Fitting a nanobody to a Thermofilum endonuclease-like protein

How does a binder cover a surface where greasy side chains sit right beside charged ones? Burying hydrocarbon is usually favourable, but burying a charge costs energy unless a partner replaces the water it loses. That is the problem posed by this site on a PD-(D/E)XK endonuclease-like domain-containing protein from Thermofilum, and the binder facing it is a 119-residue nanobody. All the structures and binding effects described here are computed predictions, and none is a measurement.

The target sequence: MREYRLLSRALARFERALVSGEPRVAVTRVSSRLAPGRGLGREHGLEYHSRLWGDLDWVLELEEAWTPLPLAWRFRFGWLVGVADLVRFVKARPVAVYEVKSYDTVKRAERVQAALYGLLVELNFATKPSVRLKTPSGEVEVKDWEALALDALRAT

The starting nanobody: EVQLVESGGGLVQPGGSLTLSCAASGFTYTMLFMAWYRQAPGKKRELVAGIYTDGETKYMDSVKGRFTISRDNAKNSVYLQMNSLRAEDTAVYYCATILVRGRSYYRVWGQGTLVTVSS

Predicted starting complex, target first:
């Protein structure tokens, strides 16, 4: 199944980004020139499945799965690397990327962060996810996420 | 927490073989890149062999053709088959992996197992 190979290759890219010795930059570094690490709050996360990728079968066994996703891609400046907050898989395809916020205010840096994870999913899976911010009051779609991500990378 | 437990080290004659095993215990985490490192007295720790989640492997040059890394994801285990051992392979061998928990990722090391290649 094509999604099996894409998922395992995406994880291998993340691993290579971490062990290659090449330059790398975190998604949060690129998305937030003002407040690095805010999107990585200690109590920020949603409930995750207890298994992550040690056995790819759980993602492919479920009709729908929600999970953090390690992602990386190699650009001219080096590796862009990070773990997406939450990716929705439907029948093993990544259909949506979420940046989860504990508050309803949405800043440009948070939209850019979500957009960068959207781009990383697109690059790794050859498919365009919807990109969303999940807040206590609902969801906000980032419709221009590709442009946001590319603009952020030009400043890198 | 995840613990990595190595086994299979010992004393072996030059030209001999050993199989190192490393098993993870305790938790339902995914282990990503699994690897064996070694450290000889007075030297820096160095990567011996690694295996990525997609099955691709890498080896240091001096062990290519002699050592084979493999993994068993169902058992959360990684193995190193070491053949045609040489005195220069004498070292403490460490199992290592990259773990992901939530949005955090970090490297975990085993305590090491001694391999001595000597007459």
């Amino acid at each position: 199944m094509r999604e099996y190979r894409l998922l395992s290759r995406a994880l291998a890219r993340f691993e290579r980004a971490l062990v290659s010795g090449e330059p790398r930059v975190a998604v949060t570094r690129v998305s937030s020139r003002l407040a690095p690490g805010r999107g990585l709050g200690r109590e920020h996360g949603l409930e995750y499945h207890s298994r992550l990728w040690g056995d790819l079968d759980w993602v492919l066994e479920l009709e729908e799965a929600w999970t953090p996703l390690p992602l990386a891609w190699r650009f001219r400046f080096g590796w862009l690397v990070g773990v997406a907050d939450l990716v929705r898989f439907v029948k093993a395809r990544p259909v949506a990327v979420y940046e989860v916020k504990s508050y309803d205010t949405v800043k440009r840096a948070e939209r850019v962060q979500a957009a960068l994870y959207g781009l990383l999913v697109e690059l790794n899976f050859a498919t365009k996810p919807s990109v969303r911010l999940k807040t206590p009051s609902g969801e906000v779609e980032v419709k221009d996420w590709e442009a946001l991500a590319l603009d952020a990378l030009r400043a890198t | 927490e995840v613990q990595l437990v190595e086994s299979g080290g010992g004393l072996v004659q030059p030209g001999g073989s050993l199989t190192l095993s490393c098993a993870a215990s305790g938790f339902t985490y995914t282990m990503l890149f699994m690897a064996w490192y070694r450290q000889a007295p007075g030297k820096k720790r160095e990567l011996v062999a690694g295996i990525y989640t997609d099955g691709e492997t890498k080896y240091m040059d001096s062990v290519k053709g002699r050592f084979t890394i493999s993994r068993d994801n169902a058992k959360n285990s990684v193995y190193l088959q070491m053949n045609s051992l040489r005195a220069e392979d004498t070292a403490v061998y460490y199992c290592a992996t990259i773990l992901v928990r939530g949005r955090s990722y970090y490297r975990v090391w085993g305590q090491g197992t001694l391999v001595t290649v000597s007459s």

Residues are numbered sequentially along each chain, without an antibody numbering scheme. Every change is made to the nanobody, and each design is compared with its parent, the best design up to that point.

Is F33N/Y105M an improvement or a regression? In the parent, F33 in CDR1 rests on target E15 and V19, while Y105 in CDR3 covers target F14, L18 and V83. The prediction is a regression. No reliable pose emerges, so the new contacts are unknown. Giving up two aromatic rings plausibly costs packing, though their effects cannot be separated.

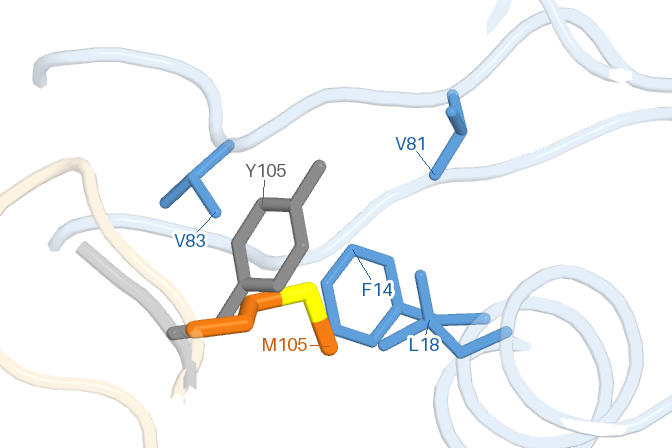
Y105M is laid onto the parent's pose near target F14, L18, V81 and V83, with the old side chain gray, the new one orange and target residues blue. The close-ups each come from a single predicted structure, whose polar contacts are dashed; the description keeps to bonds found in a majority of the models.

Does T30Y/I98V give the target a stronger partner? T30 in CDR1 lies against target W53 and G54 and hydrogen-bonds to their backbone, and I98 in CDR3 touches target L18. No, the predicted partner is weaker. Its placement is too uncertain to read, but tyrosine may be awkward beside that loop, or valine may fall short of the leucine.

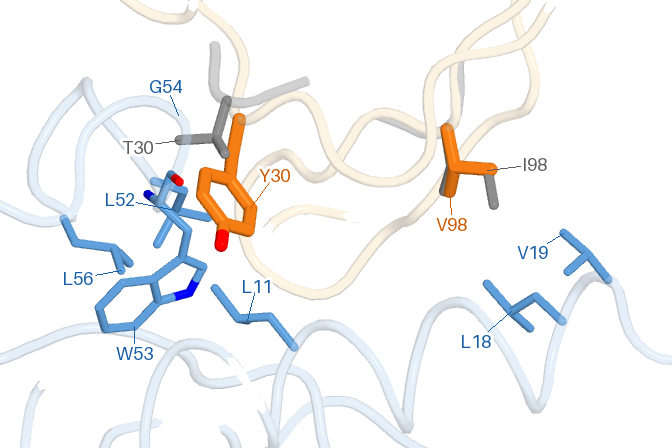
T30Y/I98V is laid onto the parent's pose among target L11, L18, V19, W53 and G54.

Is binding increased, decreased or unchanged by T30V alone, which replaces the hydroxyl that bonds to target W53 and G54 with a methyl? It is predicted to be unchanged, and the parent stays. Valine loses the hydrogen bonds but still rests on both residues, suggesting that those bonds bring little net benefit.

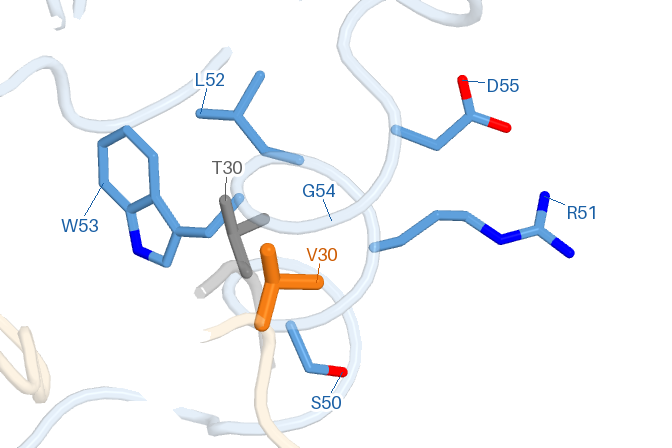
T30V is shown beside target residues S50 through D55.

Is T28G/T53S a gain, a loss or neutral? T28 in CDR1 has no lasting contact, while T53 in CDR2 touches target L11 and hydrogen-bonds to target E15 through both backbone and side chain. It is a large predicted gain, and both changes carry forward. S53 keeps the bonds to E15, and G28 just grazes target S50. Serine may seat its hydroxyl more easily without the methyl, or glycine may relax CDR1, but the contacts do not settle it.

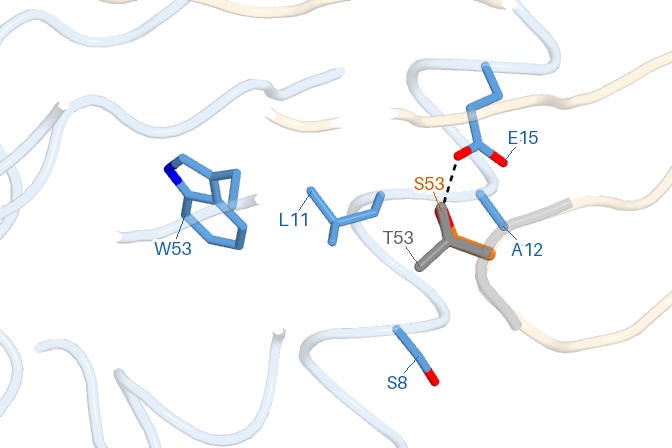
T53S is shown with target S8, L11, A12, E15 and W53.

Is G28H/E56D predicted to bind more tightly or more loosely than this new parent? G28 only brushes target S50, and E56 in CDR2 forms a salt bridge with target R16. More tightly, by prediction, so both changes are kept. H28 finds no stable contact, and D56 preserves the salt bridge. The shorter acid may give up less freedom on pairing, although neither change is tested alone.

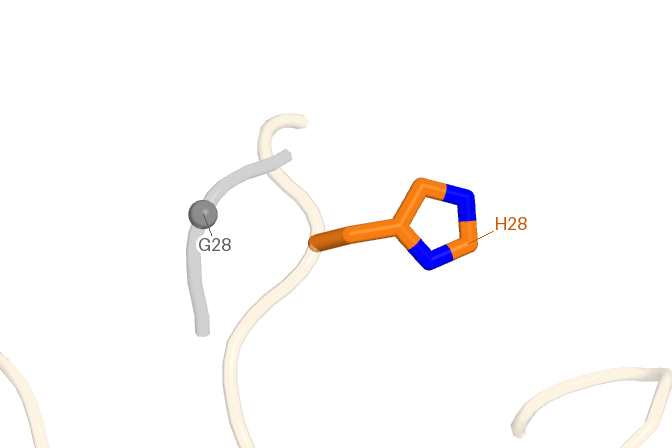
G28H is shown with the old binder laid onto the new pose and no target residue near enough to draw.

What does F33S/S53M do to the favourability of binding? F33 lies on target E15 and V19, and S53 bonds to E15 and, in this parent, touches target L11. The computed favourability drops sharply. S33 adds a hydrogen bond to E15 but leaves V19, while M53 trades its side-chain bond for packing that extends to target W53 and G54. The nanobody shifts and picks up target L52, yet the added contacts apparently cannot replace the ring and hydroxyl.

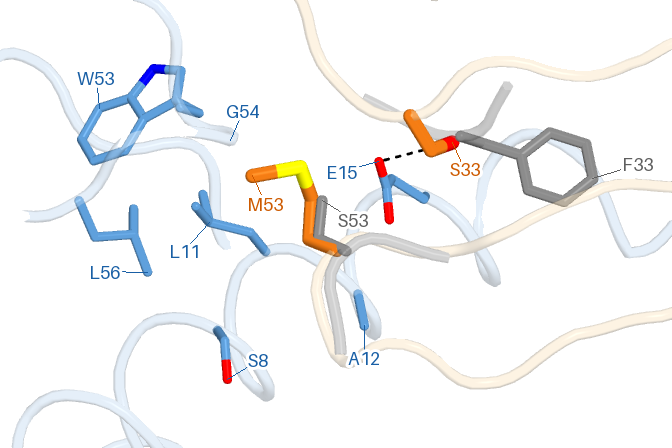
F33S/S53M is shown with target L11, A12, E15, W53 and G54.

Does R107D improve on the parent or set it back? R107 in CDR3 only skims target L18 and V19. It is a predicted setback. D107 has no persistent contact, and binder T30 loses its packing against target W53. Such marginal contacts explain little, though an added acid may be unwelcome near a site that already carries several.

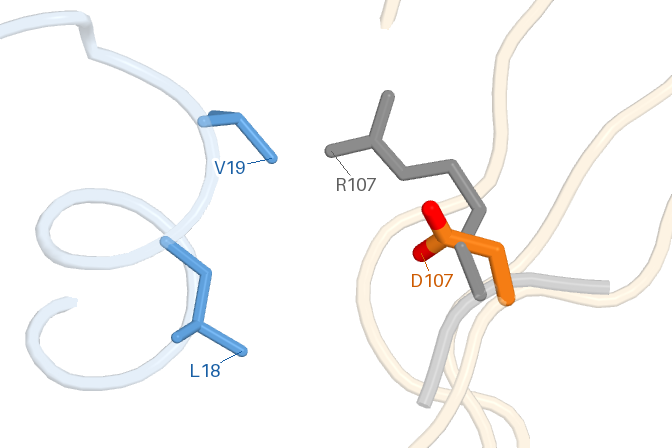
R107D is shown beside target L18 and V19.

Would F33G/S53T make a stronger partner? It removes the ring lying over target E15 and V19 and returns a methyl to the serine that bonds to E15. No, the modelled partner is much weaker. The hydrogen bonds to E15 survive, but G33 offers no packing and the pose moves. Those bonds seem insufficient without the right shapes around them.

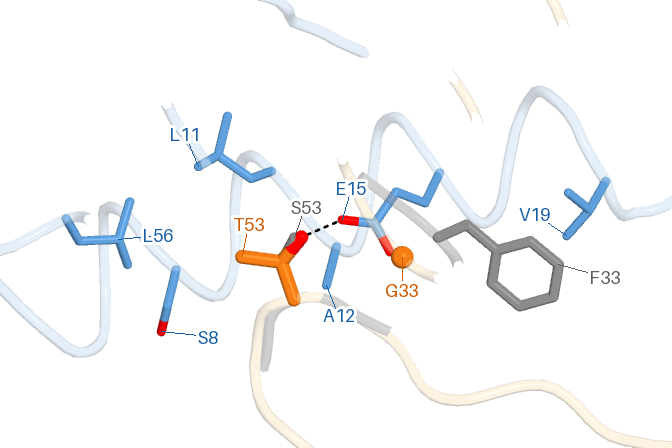
F33G/S53T is shown with target L11, A12, E15 and V19.

Does R103Y increase binding, decrease it or leave it unchanged? R103 in CDR3 forms salt bridges with target D85 and E99 and a hydrogen bond to the backbone of target V83. Predicted binding decreases greatly. Tyrosine bonds to the backbone of target L46 and lies against target H49, P68 and D85, but it cannot balance the acids. Since this change comes alone, the lost charge pairing is the likely cause.

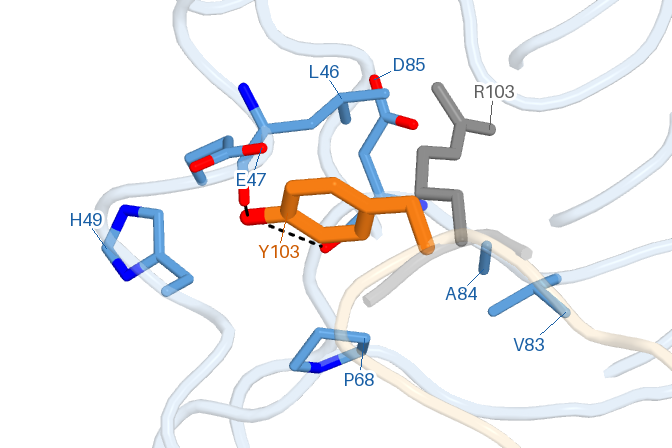
R103Y is shown among target L46, H49, P68, V83 and D85.

Should F33I/D56E count as a gain, a loss or neutral? F33 covers target E15 and V19, and D56 pairs with target R16. It is computed to be a heavy loss. Both new residues keep the same partners, and only the packing of binder T30 on target W53 disappears, so the contacts hardly account for the size. A branched chain may be a poor substitute for a flat ring, and the longer acid may also contribute.

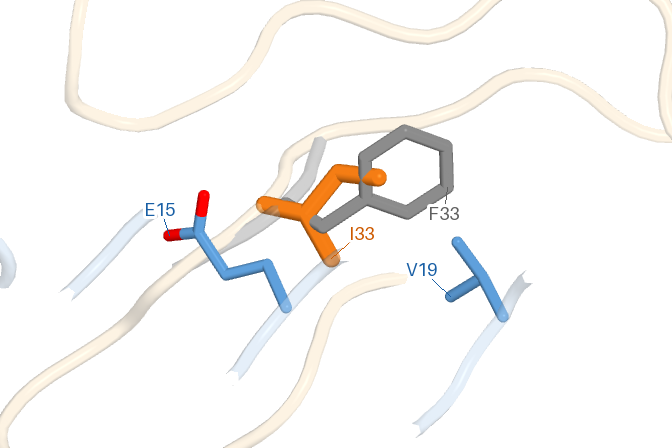
F33I is shown against target E15 and V19.

Does T30L tighten or loosen the hold? In the parent, T30 touches target W53 and bonds to the backbone of target G54. The predicted hold is tighter, and this design becomes the parent. Leucine reaches target G54, D55, L56 and P70, and the pose adjusts so that binder M31 and N76 meet W53. Valine made no difference here earlier, which suggests that leucine's extra reach matters more than simply removing the hydroxyl.

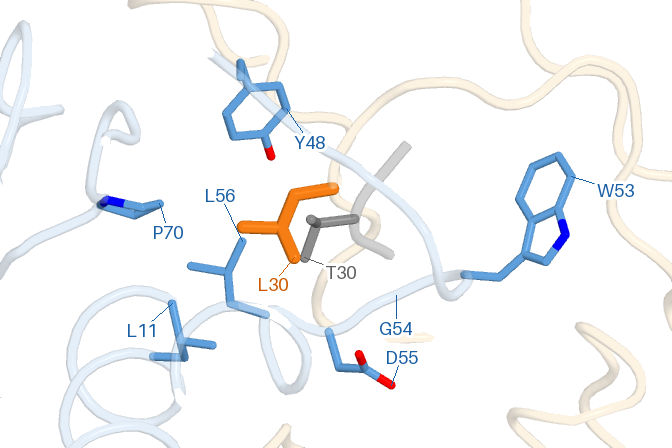
T30L is shown with target W53, G54, D55, L56 and P70.

How does H28G/L32F affect the favourability of binding? H28 now hydrogen-bonds through its backbone to target S50, and L32 in CDR1 nestles against target F14, E15 and P70. Predicted favourability falls steeply. G28 loses steady contact, and F32 exchanges F14 for target L11, while binder V100 picks up F14. The ring probably fits this space poorly, though the glycine may share the blame.

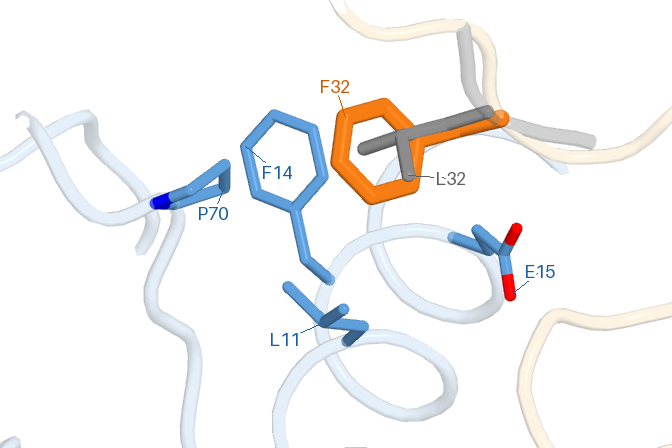
L32F is shown with target L11, F14, E15 and P70.

Is M31I/Y52F a step forward or back? M31 in CDR1 touches target W53, and Y52 in CDR2 lies across target E15, R16 and V19. Neither; it is predicted to perform on par, and the parent is retained. I31 keeps W53 and adds packing and a backbone hydrogen bond with target G54, while F52 keeps all of tyrosine's partners. The hydroxyl at binder position 52 looks dispensable.

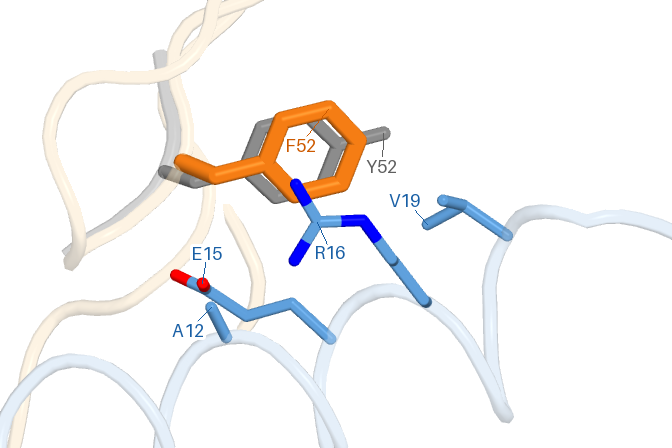
Y52F is shown with target A12, E15, R16 and V19.

Does the target get a stronger partner from L32W, which enlarges the leucine sitting against target F14, E15 and P70? No, a far weaker one is predicted. Tryptophan makes only glancing contact with E15, and the nanobody moves. Binder L30 leaves P70, and binder M31 and N76 leave target W53, although CDR1 finds some new contacts. As with phenylalanine, the likely trouble is too much bulk for a leucine-sized space.

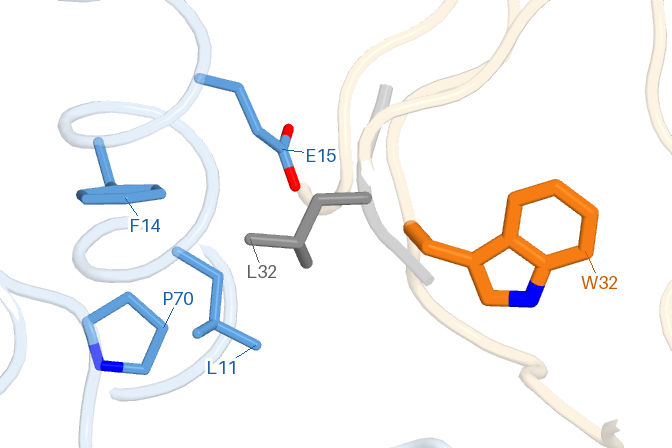
L32W is shown with target L11, F14, E15 and P70.

Is binding raised, lowered or unchanged by S53N/R103G? S53 hydrogen-bonds to target E15, and R103 bridges target D85 and E99. Computed binding is much lower. There is no trustworthy pose to inspect, but glycine cannot make the salt bridges. That agrees with R103Y, while the part played by asparagine remains unknown.

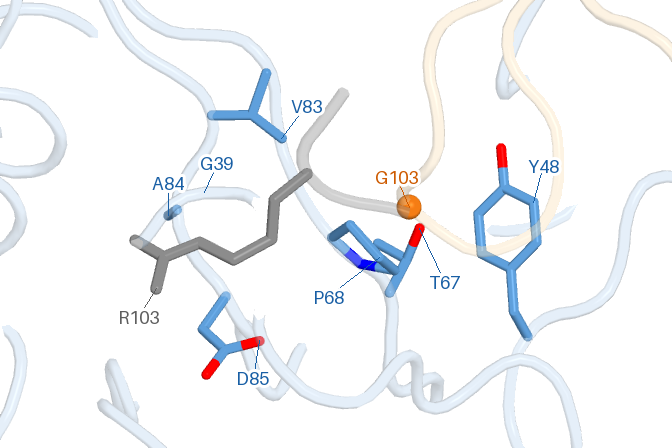
R103G is laid onto the parent's pose near target Y48, P68, V83, A84 and D85.

Is H28G/L99A a gain, a loss or neither? The backbone of H28 bonds to target S50, while L99 in CDR3 has no regular partner. It is neutral in the prediction and is not carried forward. G28 brushes target R51, L52 and W53, A99 still makes no steady contact, and some packing elsewhere on target W53 and P70 is lost. This tolerance suggests that L32F was the main problem in H28G/L32F.

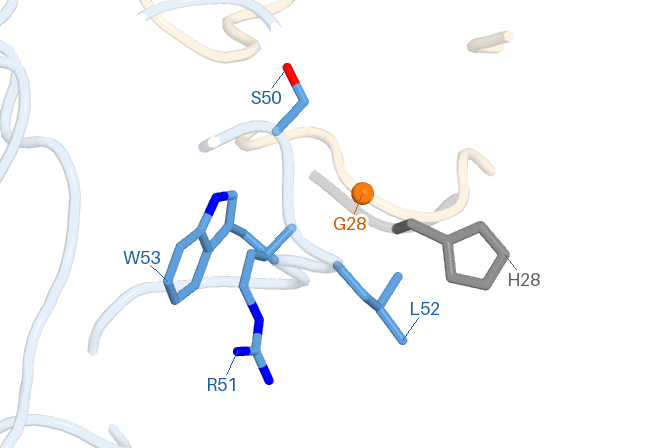
H28G is shown beside target S50, R51, L52 and W53.

Is F33Y/S53T expected to bind more tightly or more loosely? It adds a hydroxyl to the ring on target E15 and V19, and a methyl to the serine beside target L11 and E15. Much more loosely, according to the prediction. Y33 keeps the same partners, T53 still bonds to E15, and binder I98 even gains V19, so the contacts offer no clear explanation. Crowding around E15 is possible, and would fit the earlier gain when T53S arrived with T28G.

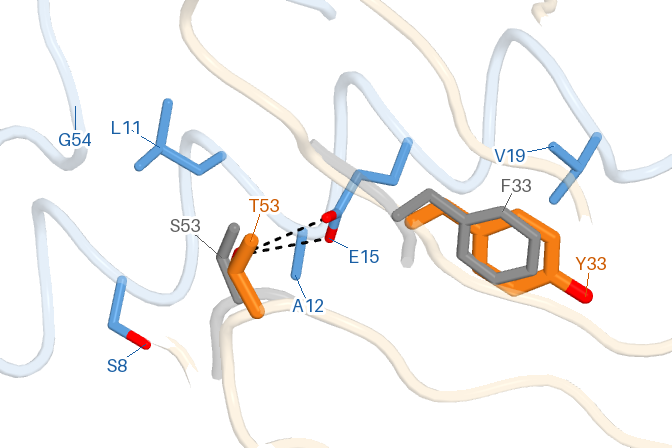
F33Y/S53T is shown with target L11, A12, E15 and V19.

The best design overall is the one made by T30L. It differs from the start by T28H/T30L/T53S/E56D, is predicted to bind far better, and has a confidently modelled interface.

Its sequence: EVQLVESGGGLVQPGGSLTLSCAASGFHYLMLFMAWYRQAPGKKRELVAGIYSDGDTKYMDSVKGRFTISRDNAKNSVYLQMNSLRAEDTAVYYCATILVRGRSYYRVWGQGTLVTVSS

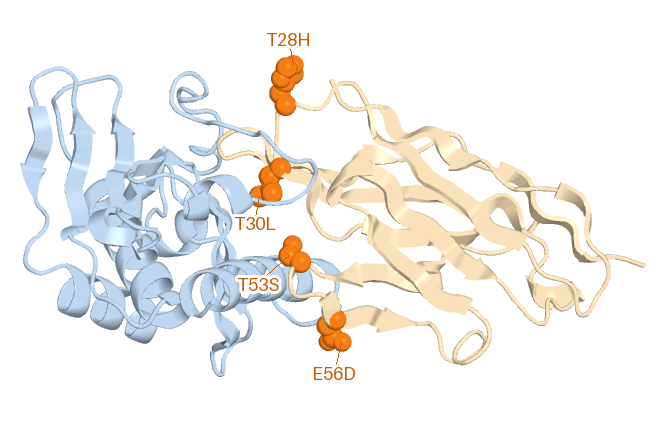
The final complex is shown with the target pale blue, the nanobody pale orange and the side chains that differ from the start as orange spheres.

What, then, does this target want? Along the target helix bearing E15 and R16, the predictions favor a close fit: leucine at binder position 32, phenylalanine at 33, a ring at 52 and serine at 53. Together these surround E15 with packing and hydrogen bonds, while binder D54 and D56 pair with R16. Every design that replaces F33 fares worse, although each also carries a second change.

Elsewhere, the predictions favor arginine at binder position 103 to meet target D85 and E99, and leucine at 30 to reach target L56 and P70. Binder I98, V100 and Y105 cover the greasy patch of target F14, L18, P70 and V83, while binder positions 28, 31 and 99 seem more forgiving. The things to avoid are large rings at 32, loss of the positive charge at 103, an acid at 107 and, less certainly, anything bigger than serine at 53. Extra contacts elsewhere are not expected to make up for a poor fit on the helix or for leaving the target's acids unpaired.